# Nanobody design review: VRR-NUC domain-containing protein

The target, a VRR-NUC domain-containing protein: MAAEKKFENEIKKFLSDLPHTWFFKYWAGPYSKSGIPDIIACVDGHFVGIEVKAPNGKPSELQKRNVRLIQECRGLGYILYPKDFEQFKKDMWELLNG

The starting nanobody, numbered sequentially along its chain: QVQLQESGGGLVQAGGSLRLSCAASGSIDSRNPMGWYRQAPGKEREFVAAIFGKGRTVYADSVKGRFTISRDNAKNTVYLQMNSLKPEDTAVYYCAVARSRRGGSSYWGQGTQVTVSS

Folding the sequences together gives this model.
């Protein structure tokens, strides 16, 4: 979908601008675990999992579950819509600011 | 080691404008995000705005549309243009630079007072 891909690219460009940050796009294969977030990042030592959505996109139950499990492990799990991007940027600032 | 020096604070009437500056010296590069916080008497320090290395910005909801953060990477200086000021914006404004590392710390300036009279 053009809108989701555009937003995913914006997220990747933002992450590429951060210090102490490593990330990749997760590509599912035929034997992959279901519902894994689209982008996996390490930001200043913190695990960040991002499920990217277009404004009208619906997350699957597996996607929601994986995001919750990341959060329970003290990671940062997101179902991220364009309207959430501002708060996401604030969160990354706070991780990097200490 | 990083040192931060804020300037540009003062007294202004509601509806007015001020521009704050924060010059950073020491071991910093254009990739380090920089930002502003503020603290009013008797209140907790709150986030105002931040700017990342390639100019991407983020704002607190209370200032979005009224404040603009910018930076000059050649001078290692961040600015906060504050328009349409309200008495609620009265606070000491602190500059910060994000230098998080293993067990790392942020650096803070001494603060500059902004007072908005009604």
């Amino acid at each position: 979908m053009a809108a989701e891909k555009k937003f995913e690219n914006e997220i990747k460009k933002f992450l590429s601008d951060l210090p102490h940050t490593w990330f990749f796009k997760y590509w599912a294969g035929p034997y992959s675990k279901s519902g894994i977030p689209d982008i996996i990042a390490c930001v200043d030592g913190h695990f960040v999992g991002i499920e990217v959505k277009a404004p009208n996109g619906k997350p699957s139950e597996l996607q929601k579950r994986n995001v919750r499990l990341i959060q329970e492990c003290r990671g940062l799990g997101y179902i991220l819509y364009p309207k959430d991007f501002e708060q996401f940027k604030k969160d990354m600032w706070e991780l990097l600011n200490g | 080691q990083v040192q931060l020096q804020e300037s540009g604070g003062g007294l202004v009437q509601a509806g007015g404008s001020l521009r704050l500056s924060c010059a950073a010296s020491g071991s910093i590069d254009s990739r380090n995000p920089m930002g502003w916080y503020r603290q009013a008497p008797g209140k907790e320090r709150e986030f105002v705005a931040a700017i990342f290395g390639k100019g991407r910005t983020v704002y607190a909801d209370s200032v979005k549309g009224r404040f603009t953060i910018s930076r000059d990477n050649a001078k290692n200086t961040v600015y906060l243009q504050m328009n349409s000021l309200k008495p609620e914006d009265t606070a000491v404004y602190y500059c910060a630079v994000a230098r998080s590392r293993r067990g790392g710390s942020s650096y803070w300036g001494q603060g500059t007072q902004v007072t908005v009279s009604s």

All structures and changes in binding described here were computed, not measured.

## The CDR2 and CDR3 loops

The first candidate changed tyrosine 59 to leucine in CDR2, plus arginine 102 to proline and serine 106 to glycine in CDR3. The combination was predicted to be beneficial and became the baseline. Pro102 rested against the target's His20, whereas the arginine had lacked a steady partner. Leu59 gave up a backbone hydrogen bond to target Lys90, and Gly106 lost the serine's hydrogen bonds to target Asn97. The binder's Ala98 shed some packing, but the backbones of Arg99 and Gly103 gained hydrogen bonds to target His20 and Asp44, respectively. CDR3 may have settled into a better fit, though no single mutation could be credited.

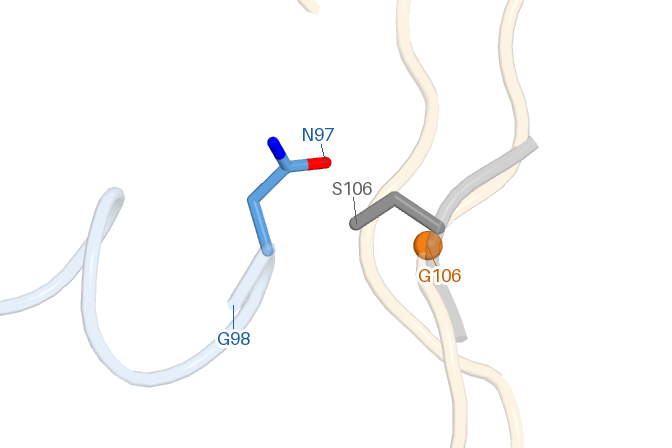
Serine 106 to glycine near target Asn97 and Gly98, with the old side chain in gray, the new in orange and target residues in blue. Dashes in these pictures mark polar contacts in a single prediction; the text counts only contacts that most of the models share.

Next, glycine 55 to glutamate in CDR2 was predicted to be deleterious. Neither residue held a steady contact, but the binder's Lys54 stopped packing against target Asp17, and Gly103 lost its bond to target Asp44. The loop may have needed glycine's backbone freedom, or tolerated a negative charge poorly so near Asp17.

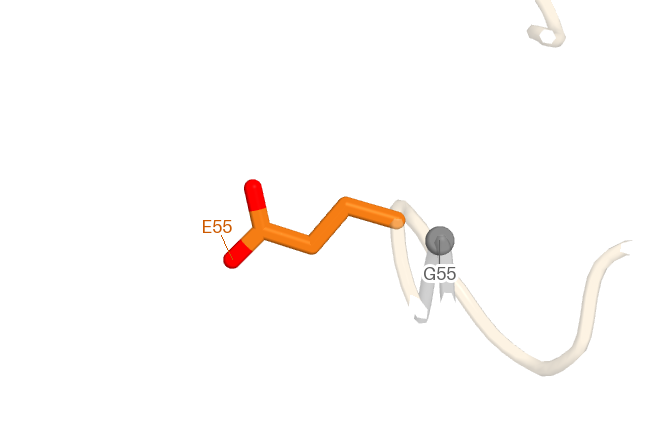
Glycine 55 to glutamate, with no target residue close enough to draw.

Arginine 56 to phenylalanine, also in CDR2, had a beneficial predicted effect and was carried forward. In the baseline, the arginine had packed only against target Phe14. The new ring also reached target Lys13, Phe85 and Lys89, a patch of aromatic rings and lysine hydrocarbon stems. Both the wider packing and the removal of a positive charge beside those lysines could have helped.

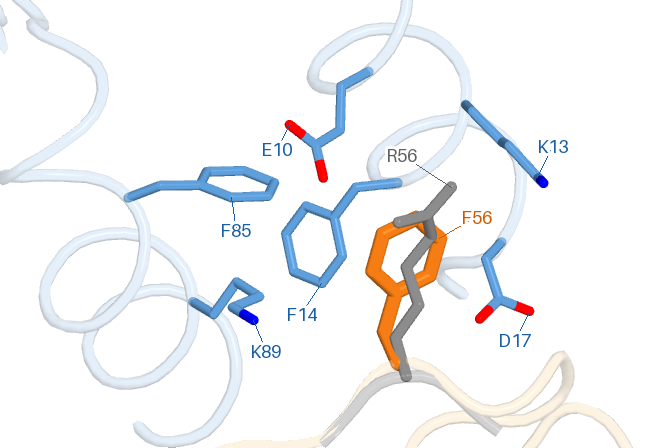
Arginine 56 to phenylalanine among target Lys13, Phe14, Phe85 and Lys89.

Two positions along, valine 58 to phenylalanine was predicted to be strongly deleterious. Valine had lain against target Glu86 and Lys90, while the ring left Glu86 for Lys89, Lys90 and Trp93. Even with a new backbone bond from the binder's Ala98 to target Asn97, the larger residue apparently fitted poorly against this helix.

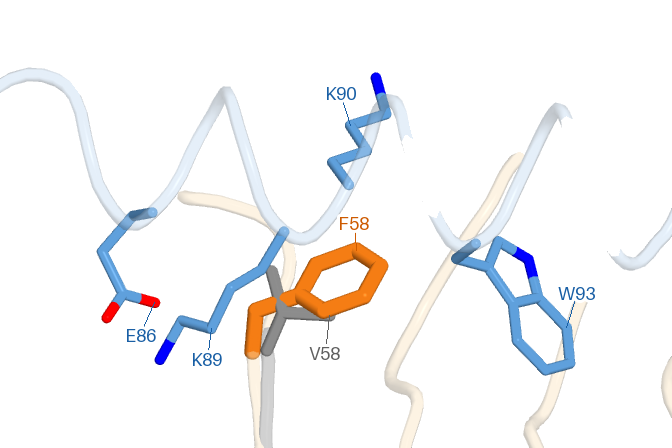
Valine 58 to phenylalanine beside target Glu86, Lys89, Lys90 and Trp93.

Valine 58 to threonine, paired with arginine 99 to lysine in CDR3, was predicted to be beneficial, and both entered the baseline. Threonine is about the size of valine but carries a hydroxyl, which bonded to the side chain and backbone of target Glu86 while the residue packed against Lys89 and Lys90. Lys99 preserved the arginine's salt bridge to target Asp44 and its hydrogen bonds to His20, Leu95 and Leu96. Elsewhere, the binder's Gly106 gained a backbone bond to target Asn97, and Ser100 lost one to target His20. The contacts pointed toward threonine as the source of the gain, but it was never tested alone.

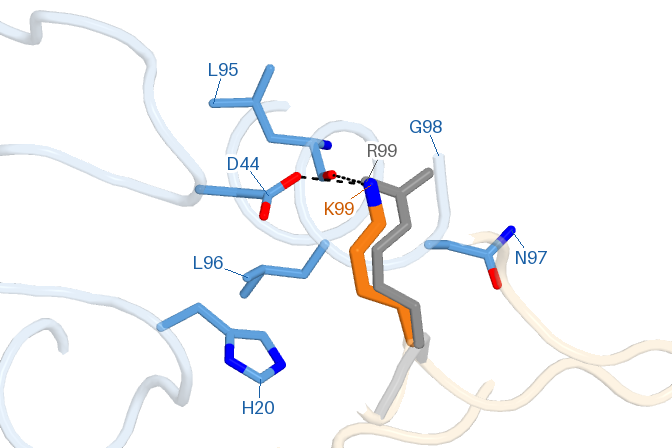
Arginine 99 to lysine near target His20, Asp44, Leu95 and Leu96.

## CDR1 and the loops beside it

In CDR1, arginine 31 to glutamine was predicted to be neutral, so the baseline stood. The arginine had only grazed target Ser16 and Asp17, and glutamine made no steady contact, suggesting that little depended on this side chain.

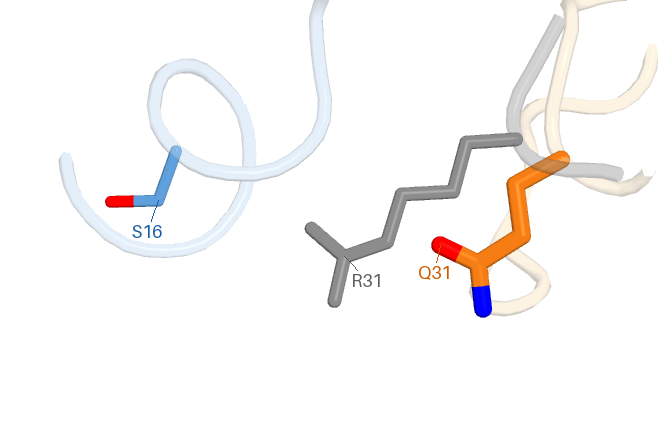
Arginine 31 to glutamine near target Ser16.

Another candidate combined threonine 58 to glutamine, alanine 98 to proline and serine 100 to phenylalanine. Its predicted effect was strongly deleterious, and the complex could not be modelled with confidence. In the baseline, Thr58 had bonded to target Glu86, Ala98 had packed against target Leu96, and Ser100 had brushed target His20. Proline might have distorted the backbone leading into the binder's Lys99, but there were no reliable new contacts to show which mutation mattered.

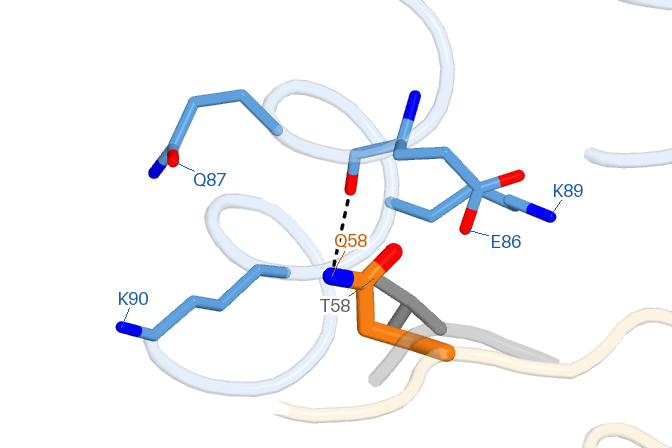
Threonine 58 to glutamine beside target Glu86, Gln87, Lys89 and Lys90.

Phenylalanine 52 to tryptophan and glycine 55 to aspartate in CDR2, with valine 97 to isoleucine in CDR3, were together predicted to be highly deleterious. Trp52 kept the same target partners, Phe14, Leu18, Lys89 and Trp93, and Ile97 remained as peripheral as the valine. Asp55 made no steady contact. However, the binder's Lys54 lost its hold on target Asp17, and Phe56 came away from target Lys89. The disturbance at Lys54 echoed the earlier acidic mutation at 55, although the bulkier tryptophan could also have displaced the loop.

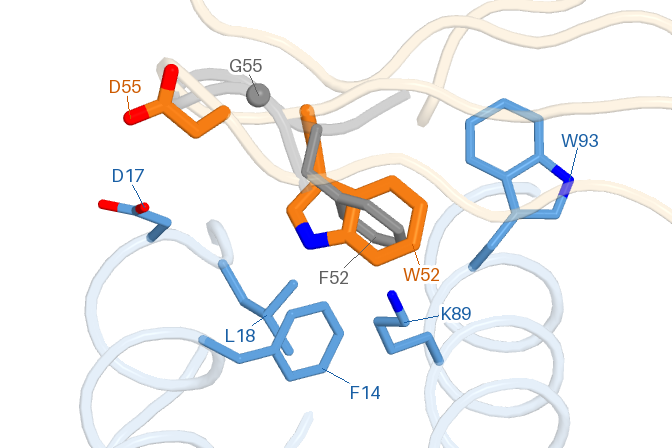
Phenylalanine 52 to tryptophan and glycine 55 to aspartate, with target Phe14, Asp17, Leu18, Lys89 and Trp93.

## Around target Trp93 and Asn97

For serine 105 to asparagine in CDR3, the prediction was neutral, and serine was retained. Both small polar residues merely skimmed target Asn97.

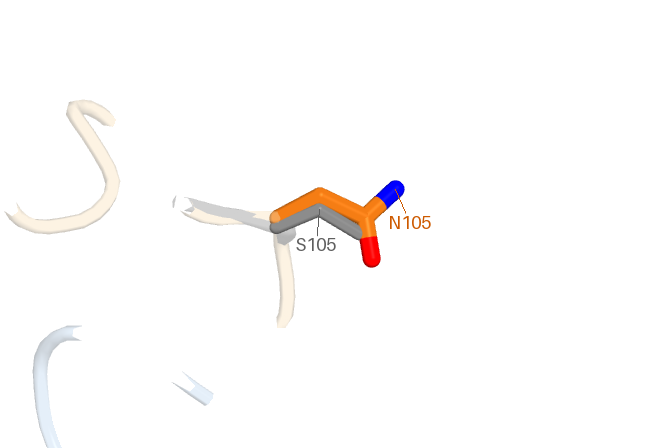
Serine 105 to asparagine, with no target residue within drawing range.

Changing lysine 99 to arginine, glycine 106 to proline and tyrosine 107 to histidine was predicted to be deleterious. Arg99 kept the salt bridge to target Asp44, and His107 lost only a marginal contact with target Asn97. Pro106 packed against Asn97 but gave up the glycine's backbone hydrogen bond to it. Proline has no amide hydrogen and restricts the backbone, making it a plausible but unproven cause.

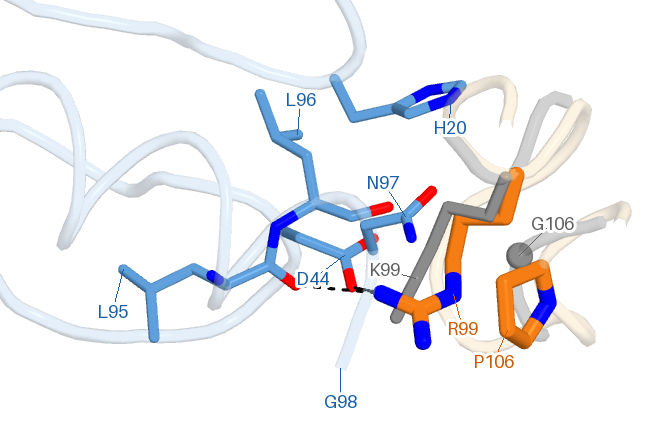
Lysine 99 to arginine and glycine 106 to proline, with target His20, Asp44, Leu96 and Asn97.

On its own, phenylalanine 52 to aspartate was predicted to be severely deleterious, and it yielded no reliable model of the complex. The phenylalanine had sat among target Phe14, Leu18, Trp93 and Lys89. A short, charged side chain probably could neither fill that largely hydrophobic site nor repay the cost of leaving water.

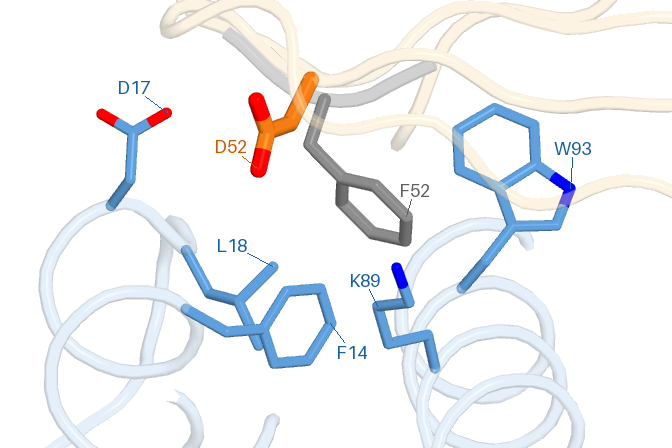
Phenylalanine 52 to aspartate among target Phe14, Asp17, Leu18, Lys89 and Trp93.

Serine 105 to threonine came out neutral in the prediction and was not adopted. Threonine had the same glancing contact with target Asn97, again suggesting a position at the edge of the interface.

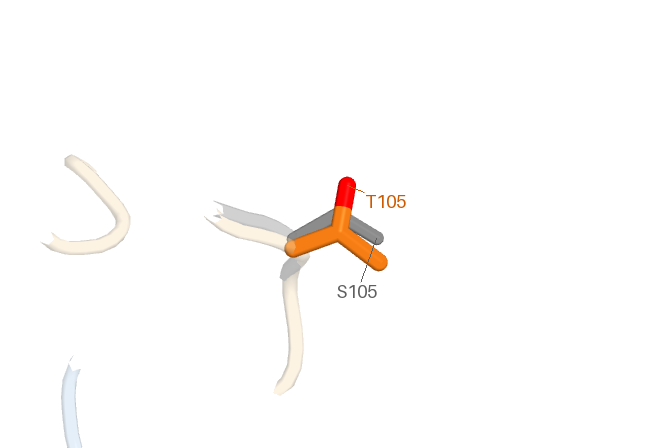
Serine 105 to threonine, with no target residue near enough to show.

A strongly deleterious effect was predicted for glycine 106 to leucine with tyrosine 107 to aspartate. Leu106 packed against target Trp93 and Asn97 at the expense of the backbone bond to Asn97, while Asp107 found no steady partner. The binder's Ala96 and Ala98 lost their packing on target Trp93 and Leu96, respectively, and Lys99 lost its bond to target His20. New backbone bonds from Ser100 and Gly104 evidently did not compensate. Leucine may have wedged CDR3 out of position, though the aspartate could have contributed.

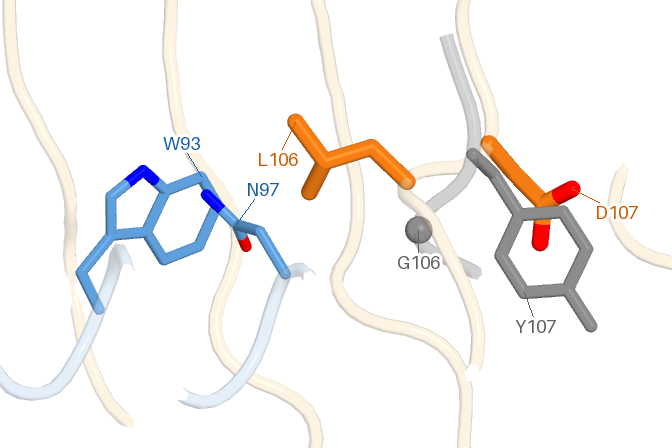
Glycine 106 to leucine and tyrosine 107 to aspartate near target Trp93 and Asn97.

## The target surface from Phe14 to Lys90

Phenylalanine 56 to serine was predicted to be neutral, leaving phenylalanine in the baseline. Serine traded the ring's packing on target Lys13, Phe14, Phe85 and Lys89 for a hydrogen bond to Lys89. An aromatic residue therefore seemed optional here. The earlier gain may have come partly from removing arginine, or the new bond may have offset the lost packing.

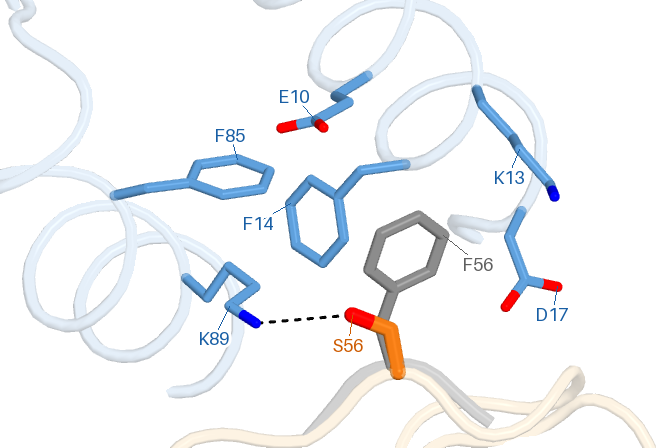
Phenylalanine 56 to serine among target Lys13, Phe14, Phe85 and Lys89.

Proline 33 to tyrosine in CDR1, phenylalanine 56 to valine and tyrosine 107 to tryptophan made up a candidate predicted to be strongly deleterious. Pro33 had packed against target Pro19 and Trp93. Tyr33 kept Pro19 but left Trp93, bonding instead to the backbone of target Asp17. Val56 retained only target Phe14 and Lys89, and Trp107 made no steady contact. The binder's Ala96 also came off Trp93, while Tyr37 and Val97 gained bonds to target Glu94 and Asn97, respectively. Since position 56 had tolerated serine, disrupted packing around Trp93 seemed the likelier explanation.

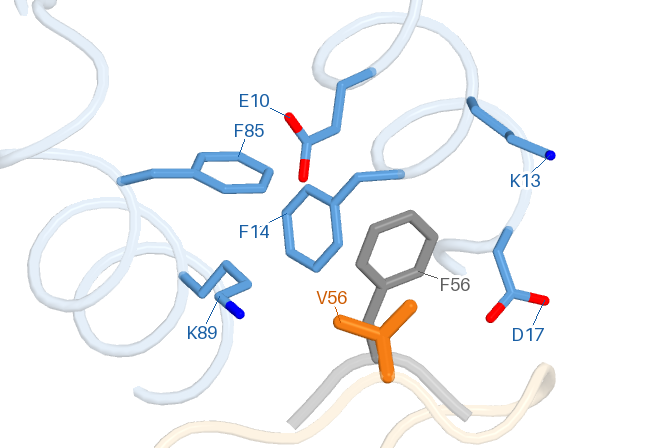
Phenylalanine 56 to valine among target Lys13, Phe14, Phe85 and Lys89.

Threonine 58 to phenylalanine carried a large deleterious effect in the prediction. The ring lay against target Lys89, Lys90 and Trp93 but could not reproduce the hydroxyl's bonds to target Glu86. The binder's Leu59 and framework Lys64 lost their contacts with Glu86 too. As when it replaced valine, phenylalanine appeared too bulky to let the binder sit close to that residue.

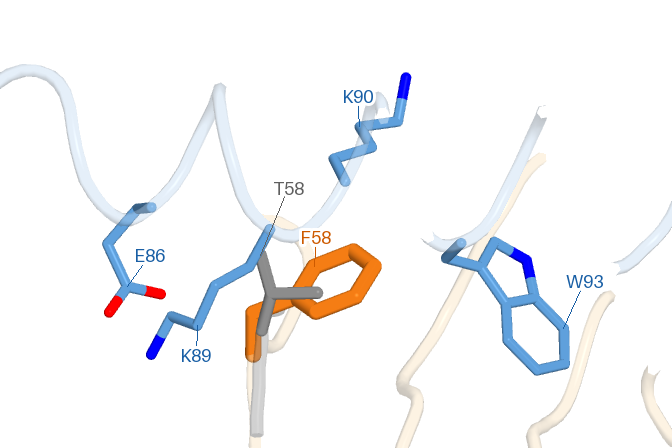
Threonine 58 to phenylalanine beside target Glu86, Lys89, Lys90 and Trp93.

## What the target wants from a binder

The best design carried Phe56, Thr58, Leu59, Lys99, Pro102 and Gly106. It was predicted to bind far better than the starting nanobody, with a confidently modelled interface.

Its sequence: QVQLQESGGGLVQAGGSLRLSCAASGSIDSRNPMGWYRQAPGKEREFVAAIFGKGFTTLADSVKGRFTISRDNAKNTVYLQMNSLKPEDTAVYYCAVAKSRPGGSGYWGQGTQVTVSS

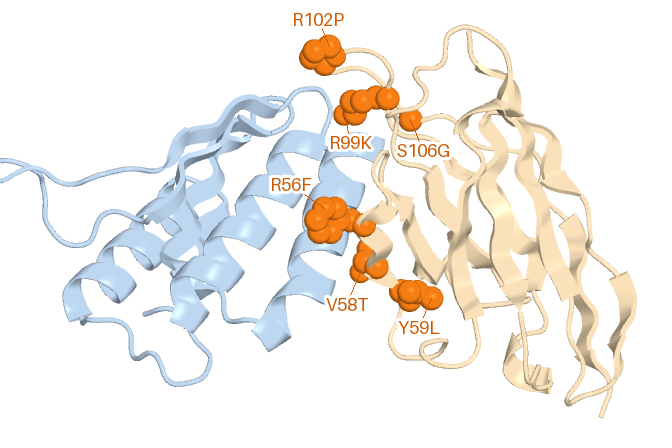
The final complex, with the target in pale blue, the binder in pale orange and side chains that differ from the start as orange spheres.

The predictions favored a close hydrophobic fit around target Trp93, supplied by the binder's Pro33, Tyr37, Phe47, Ala50, Phe52 and Ala96. Of these, only Phe52 was mutated alone, and the result argued for keeping its ring against target Phe14 and Leu18. In the rest of CDR2, the predictions favored glycine at 55, beside the backbone bonds to target Asp17, and a compact residue at 58, preferably threonine bonding to target Glu86. Position 56 accepted phenylalanine or serine, with phenylalanine preferred to arginine.

In CDR3, the favored designs placed a positive side chain at 99 against target Asp44, proline at 102 against target His20, and glycine at 106 with its backbone bonded to target Asn97, although these were tested only in combinations. Binder positions 31 and 105 tolerated the polar mutations tried.

The clearest things to avoid were aspartate at 52, an acidic residue at 55 and phenylalanine at 58. Candidates with a bulky residue at 33, proline at 98, or proline or leucine at 106 were also disfavored, always alongside other mutations. Added packing did not improve predicted binding when it displaced the existing hydrogen bonds to target Glu86 or Asn97.